Q: The target is a YceI family protein from Solirubrobacterales, possibly just one domain of it, and the binder is a nanobody.

Target sequence: MSQNFGPDNASLTIRTGRTGGAAKAGHDLVIEVESWQATLDPEAQPALTLTADARSLRVLDGHGGIKSLSEGDKTDIKKTIDKEVLKGCDIEFRSSDVQETPGGLSVRGELTLNGKQSPVTFDLATAEGGRVHGSATVTQSAFGMKPYSALFGALKVADDVEVAIDTKAG

Starting nanobody: QVQLVETGGGLVQPGGSLKLSCAASGSISEIDIAGWYRQAPGKQRELVATMFPGGYVYSEDSVKGRFTISRDNAKNTVYLQMNSLKPEDTAVYYCNAGGLYPHDEQYWGQGTQVTVSS

Modelled complex:
Amino acid sequence: MSQNFGPDNASLTIRTGRTGGAAKAGHDLVIEVESWQATLDPEAQPALTLTADARSLRVLDGHGGIKSLSEGDKTDIKKTIDKEVLKGCDIEFRSSDVQETPGGLSVRGELTLNGKQSPVTFDLATAEGGRVHGSATVTQSAFGMKPYSALFGALKVADDVEVAIDTKAG
Amino acid sequence: QVQLVETGGGLVQPGGSLKLSCAASGSISEIDIAGWYRQAPGKQRELVATMFPGGYVYSEDSVKGRFTISRDNAKNTVYLQMNSLKPEDTAVYYCNAGGLYPHDEQYWGQGTQVTVSS
């Protein structure tokens, strides 16, 4: 059964952490990808594909820190991601192996990011009505990306980020 | 608009002390973070110490215990007290102010030279 996912029926979320000597002052970020699509068809090759627009990230929230993120802060973070981190790169995932599991699917495939490919493996929990949810760890350095740093290195984004997909409740 | 002017640099012997001042002109009520940076000849600029909202302070290991950052909001001034100075502290010292996640609205001073030499 073929299923299509996008912003209208699911969320694609990036969660970042923080490191560095001044990490207490920074925030763990929640970022939504606003333009993307995915197709899951167990009878296709590849069985799972996803593409996303690198310039469609929106900072939703930040946790921790000494003060709350302002709307100006979110705008500045967005500009930094677009200019210095992703730079409008192509973002594509194509599965190479998808296996049924008791709770859903086990997925292996290749993520294209920053002009490089690296394997990513993750589980999807599946439920009635075409609902899915799952997450994967994406390691920025595996794609030749340098995690963003602020305050001349005292506050850094953690190298590992979590990317999650969740269908929306109707 | 905010303009920052550093003063207090100079020549000092090893083991001596200096106090740098960074006076802001204009409104700094929108500025959350103030800090001191330095650049030695032939090296990249590096963070020395930063003061965050609520009084949280971060200092680099190389200056921790010797340098103290402070702020006087009534005078729109940020200070760097430098004690037990060493020749490797020789650099141009810069004041910076801005928001927590600044990209387009960072304010830098012109710098003040600190030279530690006998």

With each chain numbered sequentially, not by an antibody scheme, where is the site?

A: It spans helices and loops. The nanobody's CDR2 lies against target residues G21, A22, K24, A25, I66, L151 and A154, while CDR3 meets H27, L69 and the helical stretch from D73 to T80. In CDR1, D32 pairs with the target's K67, and framework residues Y37, R45 and W108 surround the target's F152. All structures and outcomes here are computed, with no binding measurements behind them.

Q: The starting nanobody is the reference until a candidate outranks it. What happens with Y58→L in CDR2 and P102→V in CDR3?

A: This candidate ranks worse. In the reference, Y58 covers the target's G21, A22 and A154, and P102 only grazes D76. The candidate cannot be placed reliably on the target, so there are no new contacts to explain the result.

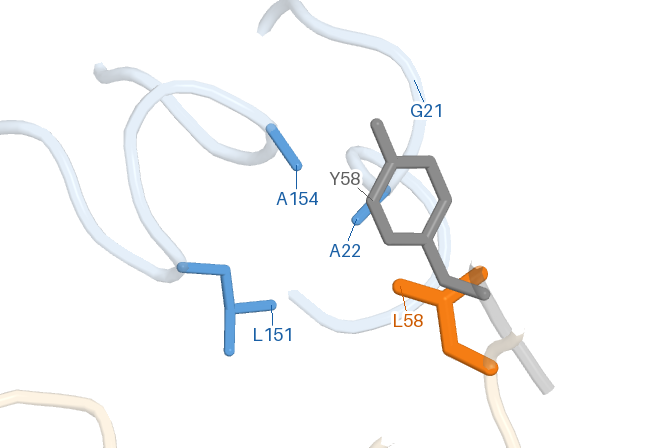
Y58→L near target G21, A22, L151 and A154, with the old side chain gray, the new one orange and target residues blue. Here and below, any dashes link polar atoms that lie close in one sampled model; a bond that most other predictions lack is treated as absent in the text.

Q: And P53→V in CDR2 with P102→L?

A: Predicted affinity increases, and this becomes the reference. The prolines hardly reach the target, whereas V53 rests against its K67 and L102 against its D76. The binder's I33 and T50 also meet target L151, and the L100 backbone hydrogen-bonds to target Y148. A closer fit plausibly outweighs losing the D32 salt bridge and H103's contact with target K79.

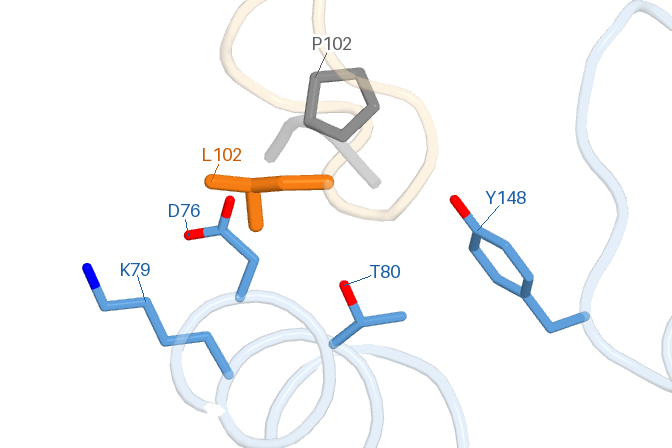
P102→L near target D76, K79, T80 and Y148.

Q: Next come I33→Y in CDR1 and Y58→L.

A: The pair is inferior by the score. Y33 touches the target's L151 as isoleucine does, but L58 keeps only A22, letting go of G21 and A154. The D32 salt bridge returns, while T50 and V53 lose their contacts. Leucine may cover these small target residues less well than a flat ring.

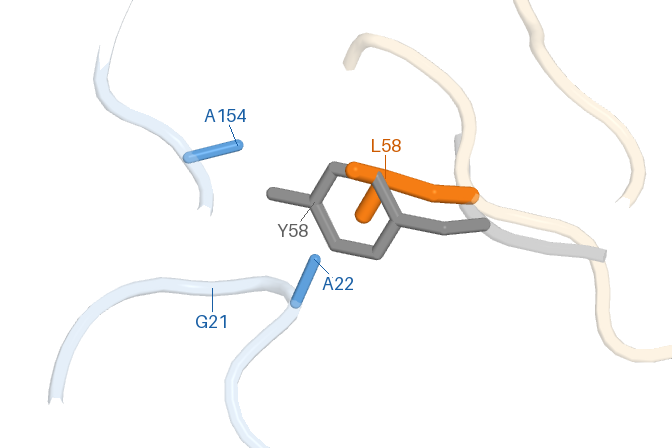
Y58→L near target G21, A22 and A154.

Q: What about I33→V with G99→N in CDR3?

A: The candidate is predicted to bind better, so both swaps carry forward. V33 still reaches the target's L151. G99 has no lasting contact, but the amide of N99 hydrogen-bonds to target D76, a plausible source of the gain. The binder's Y101 also shifts, giving up target H27 and L69 for D76 and a backbone hydrogen bond to Y148.

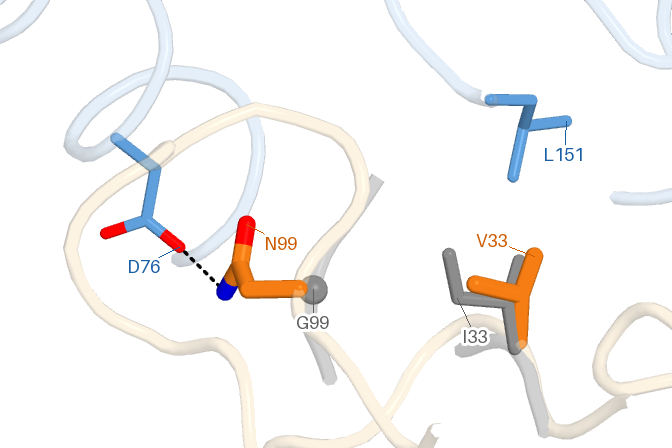
I33→V and G99→N with target D76 and L151.

Q: How does V33→I fare with F52→S and G54→R in CDR2?

A: It ranks far worse. Either side chain at 33 touches the target's L151. Unlike glycine, R54 reaches target I66 and K67 and forms a salt bridge with D73. However, little S52 abandons A25 and L151, which the phenylalanine covers. The new charge pair apparently cannot make up for the missing nonpolar contact.

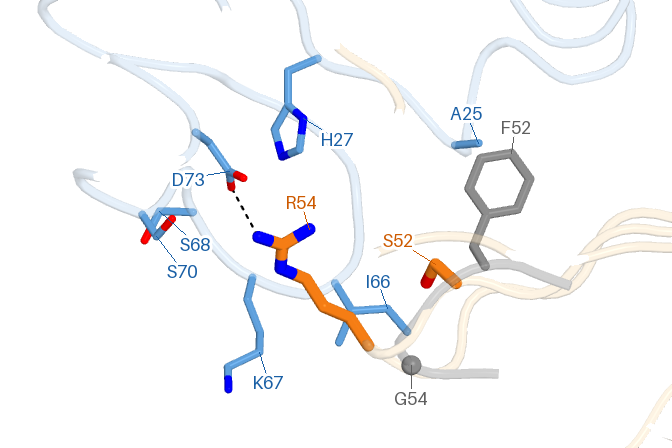
G54→R and F52→S near target A25, I66, K67 and D73.

Q: In CDR3, what do H103→A and D104→E do?

A: Predicted affinity decreases. H103 hydrogen-bonds to the target's E84, Y148 and S149 backbone, while alanine has no polar side chain and just brushes E84 and Y148. E104 preserves the salt bridge to target K83 but brings its negative charge close to E84. Lost hydrogen bonds and repulsion could both contribute.

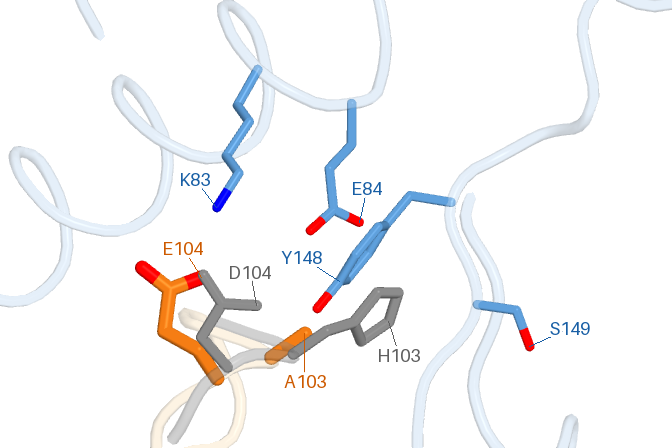
H103→A and D104→E near target K83, E84, Y148 and S149.

Q: Take Y58→N with L102→Y.

A: That candidate is far inferior by the score. Y102 meets the target's D76 and K79, as leucine does, so its ring finds no new partner. N58 holds A22 but loses G21 and A154. Thinner coverage there is a likely cost, although the bulk at 102 may matter too.

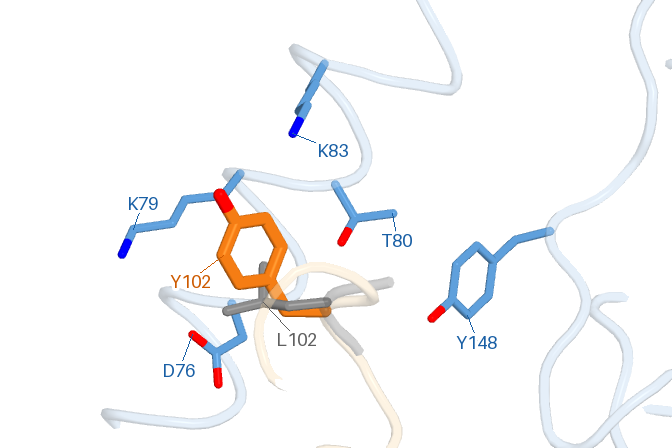
L102→Y near target D76, K79, T80, K83 and Y148.

Q: And F52→I with Y58→E?

A: Binding is predicted to be much worse. I52 scarcely reaches the target's A25 and L151, and of Y58's partners E58 retains only A22. Being hydrophobic may not suffice at 52 without the ring's reach, and a carboxylate is an awkward match for glycine and alanine.

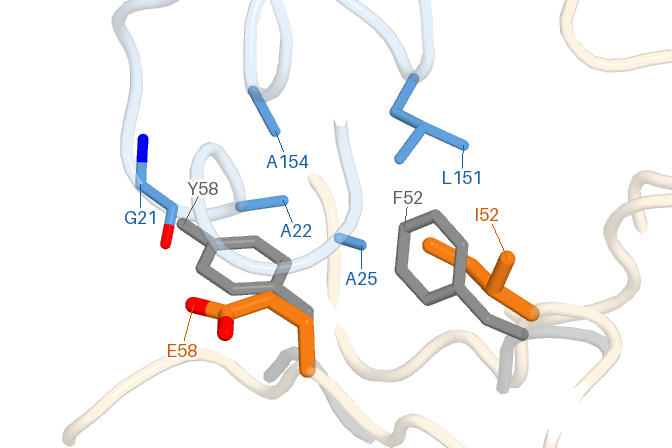
Y58→E and F52→I near target G21, A22, A25, L151 and A154.

Q: What comes of Y58→M and L102→N?

A: The ranking is far worse. Flexible M58 keeps the target's G21, A22 and A154, so lost reach at 58 is no explanation here. N102 hydrogen-bonds to target D76 but leaves K79, and the binder's Y101 loses D76 and Y148. The cost may lie in CDR3, or methionine may simply fit less snugly than tyrosine.

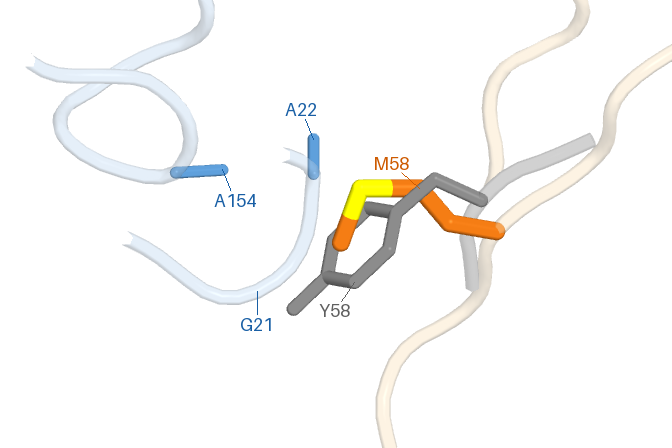
Y58→M near target G21, A22 and A154.

Q: How about L100→F and D104→L, both in CDR3?

A: Predicted affinity decreases sharply. L100 nestles against the target's L151 and L155, with its backbone hydrogen-bonded to Y148. F100 keeps only L155, perhaps because the ring is too bulky to sit the same way. L104 still touches target K83 but, being uncharged, cannot form aspartate's salt bridge.

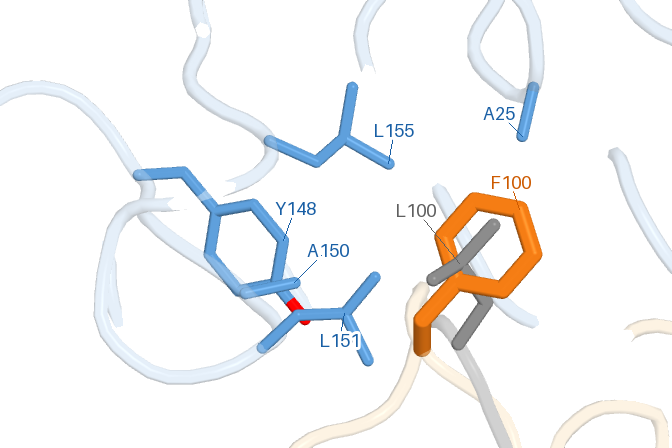
L100→F near target Y148, L151 and L155.

Q: Next are D32→S, Y56→F and Y58→L, across CDR1 and CDR2.

A: Together they rank far worse. S32 removes a negative charge near the target's D73 but makes no lasting contact. F56, lacking the hydroxyl, keeps target A25 and I66 but loses K24, and L58 again holds only A22. Reduced CDR2 coverage probably outweighs any relief from repulsion.

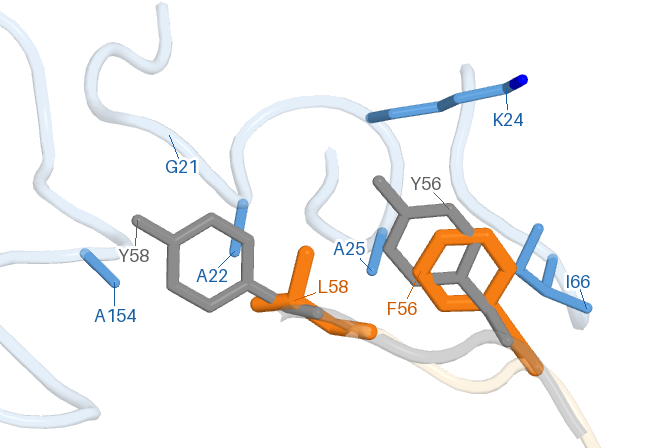
Y56→F and Y58→L near target G21, A22, K24, A25, I66 and A154.

Q: What about V33→A, F52→S and L100→V?

A: This candidate is predicted to bind far worse. All these side chains shrink around the target's L151. A33 moves to target F152, S52 loses A25 and only skims L151, and V100 holds L151, adding a backbone hydrogen bond, but loses L155 and Y148. Framework contacts rearrange too, with W108 leaving F152. The smaller residues seem to leave this hydrophobic patch underfilled.

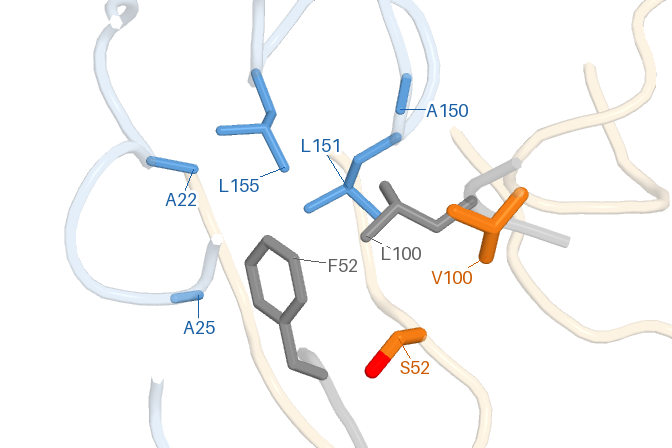
L100→V and F52→S near target A22, A25, L151 and L155.

Q: And D32→N, V53→E and H103→R, spread over the CDRs?

A: The candidate is superior by the score and takes over as the reference. N32 removes the negative charge beside the target's D73. E53 forms a salt bridge with K67, which valine by now hardly touches. R103 trades histidine's hydrogen bonds to E84 and Y148 for a salt bridge with E84, while still touching Y148 and bonding to the S149 backbone. Better charge matching is a reasonable inference, though no swap can be credited alone, and a few contacts lapse, including Y58's with target A154.

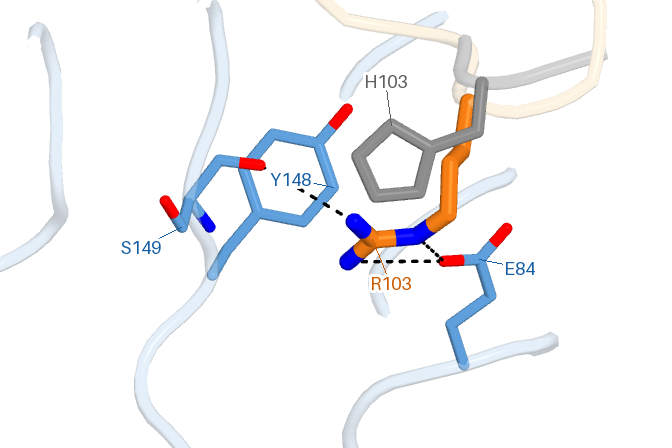
H103→R near target E84, Y148 and S149.

Q: From there, what do F52→D and L102→M give?

A: They rank worse. M102 keeps leucine's contacts with the target's D76 and K79 and adds a backbone hydrogen bond to Y148. D52 loses target A22 and L151 and only grazes A25, while the binder's E53 comes near the like-charged D73. Putting a charge where a ring covers nonpolar surface looks like the main cost.

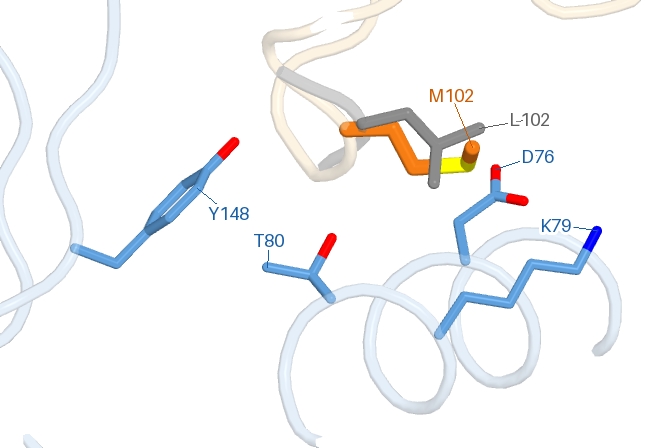
L102→M near target D76, K79, T80 and Y148.

Q: How do Y56→L and R103→P compare?

A: The ranking is about level, and the reference stays. L56 keeps the target's A25 and I66 but loses K24. P103 lies against target T80 and Y148, without arginine's salt bridge or hydrogen bond. The contacts don't explain why these losses cost so little, but neither the ring at 56 nor the charge at 103 appears essential.

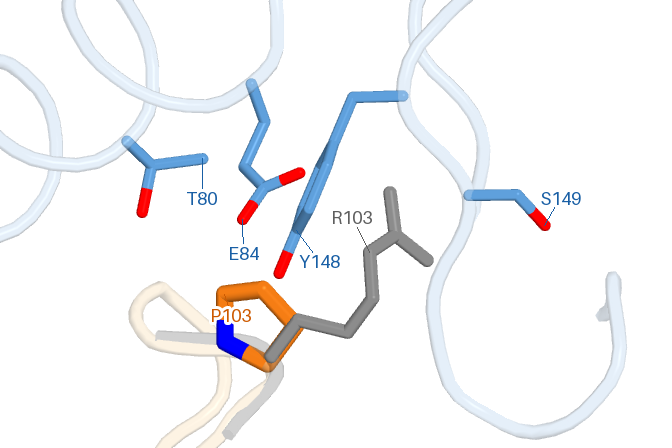
R103→P near target T80, E84, Y148 and S149.

Q: What happens with F52→Y, L100→N and Y101→T?

A: The result is far inferior by the score. In the reference, F52 and L100 flank the target's L151, and Y101 lies along D73, D76 and I77, its backbone bonded to T80. The candidate has no dependable modelled placement. Added polarity and the lost ring at 101 could be responsible, but no contacts are available to confirm it.

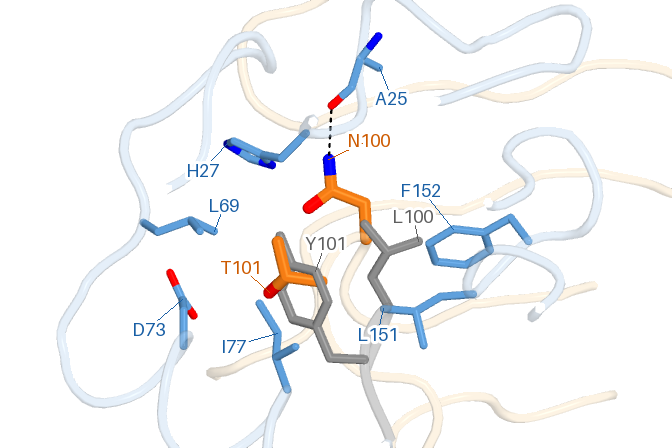
Y101→T and L100→N near target L69, D73, I77 and L151.

Q: And T50→G in CDR2 with L102→V?

A: Predicted affinity decreases steeply. G50 gives up threonine's faint contact with the target's L151, and the binder's V33 loses L151 as well. The shorter V102 keeps target D76 but no longer reaches K79. Glycine may also loosen the support for neighboring side chains, so T50 could matter more than its contact suggests.

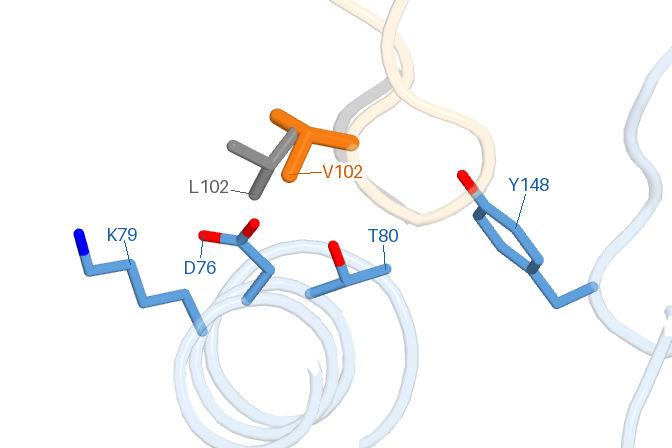
L102→V near target D76, K79, T80 and Y148.

Q: Which design is best overall?

A: The standing reference, which differs from the start by D32→N, I33→V, P53→E, G99→N, P102→L and H103→R. It ranks far better than the starting nanobody, and its interface is predicted with confidence.

Final nanobody: QVQLVETGGGLVQPGGSLKLSCAASGSISEINVAGWYRQAPGKQRELVATMFEGGYVYSEDSVKGRFTISRDNAKNTVYLQMNSLKPEDTAVYYCNAGNLYLRDEQYWGQGTQVTVSS

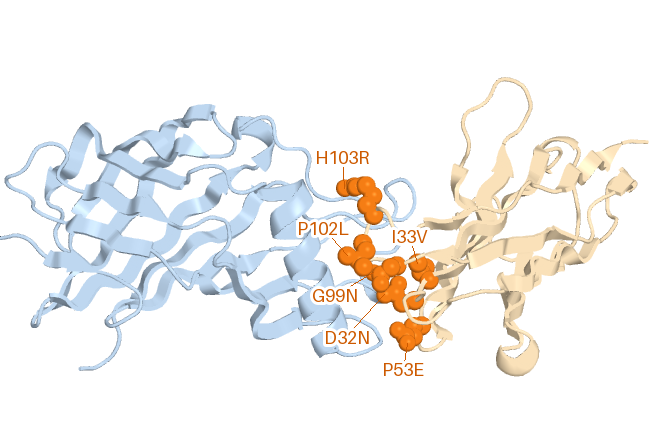
The final complex, with the target pale blue, the binder pale orange and side chains that differ from the start shown as orange spheres.

Q: What does this target want from a binder?

A: The predictions favor well-fitted nonpolar coverage alongside matched charges, though swaps come in groups, so individual preferences are inferred. The binder's V33, F52 and L100 surround the target's L151, with F52 also covering A22 and A25. Y58 lays its ring over G21 and A22, and framework Y37, R45 and W108 hold F152. Position 56 meets A25 and I66, and seems to accept tyrosine or leucine.

Along the target's helix, the predictions favor a hydrogen-bond donor at 99 for D76, an aromatic at 101 against D73 and I77, and a leucine-length side chain at 102 reaching K79. They also favor a neutral residue at 32 and acids at 53 and 104, facing K67 and K83. Arginine at 103 suits E84, although a candidate with proline ranks similarly.

The changes to avoid are those recurring in poorly ranked candidates: replacing F52 or Y58, changing the size or polarity of L100, stripping side-chain bulk from around the target's L151, and altering D104.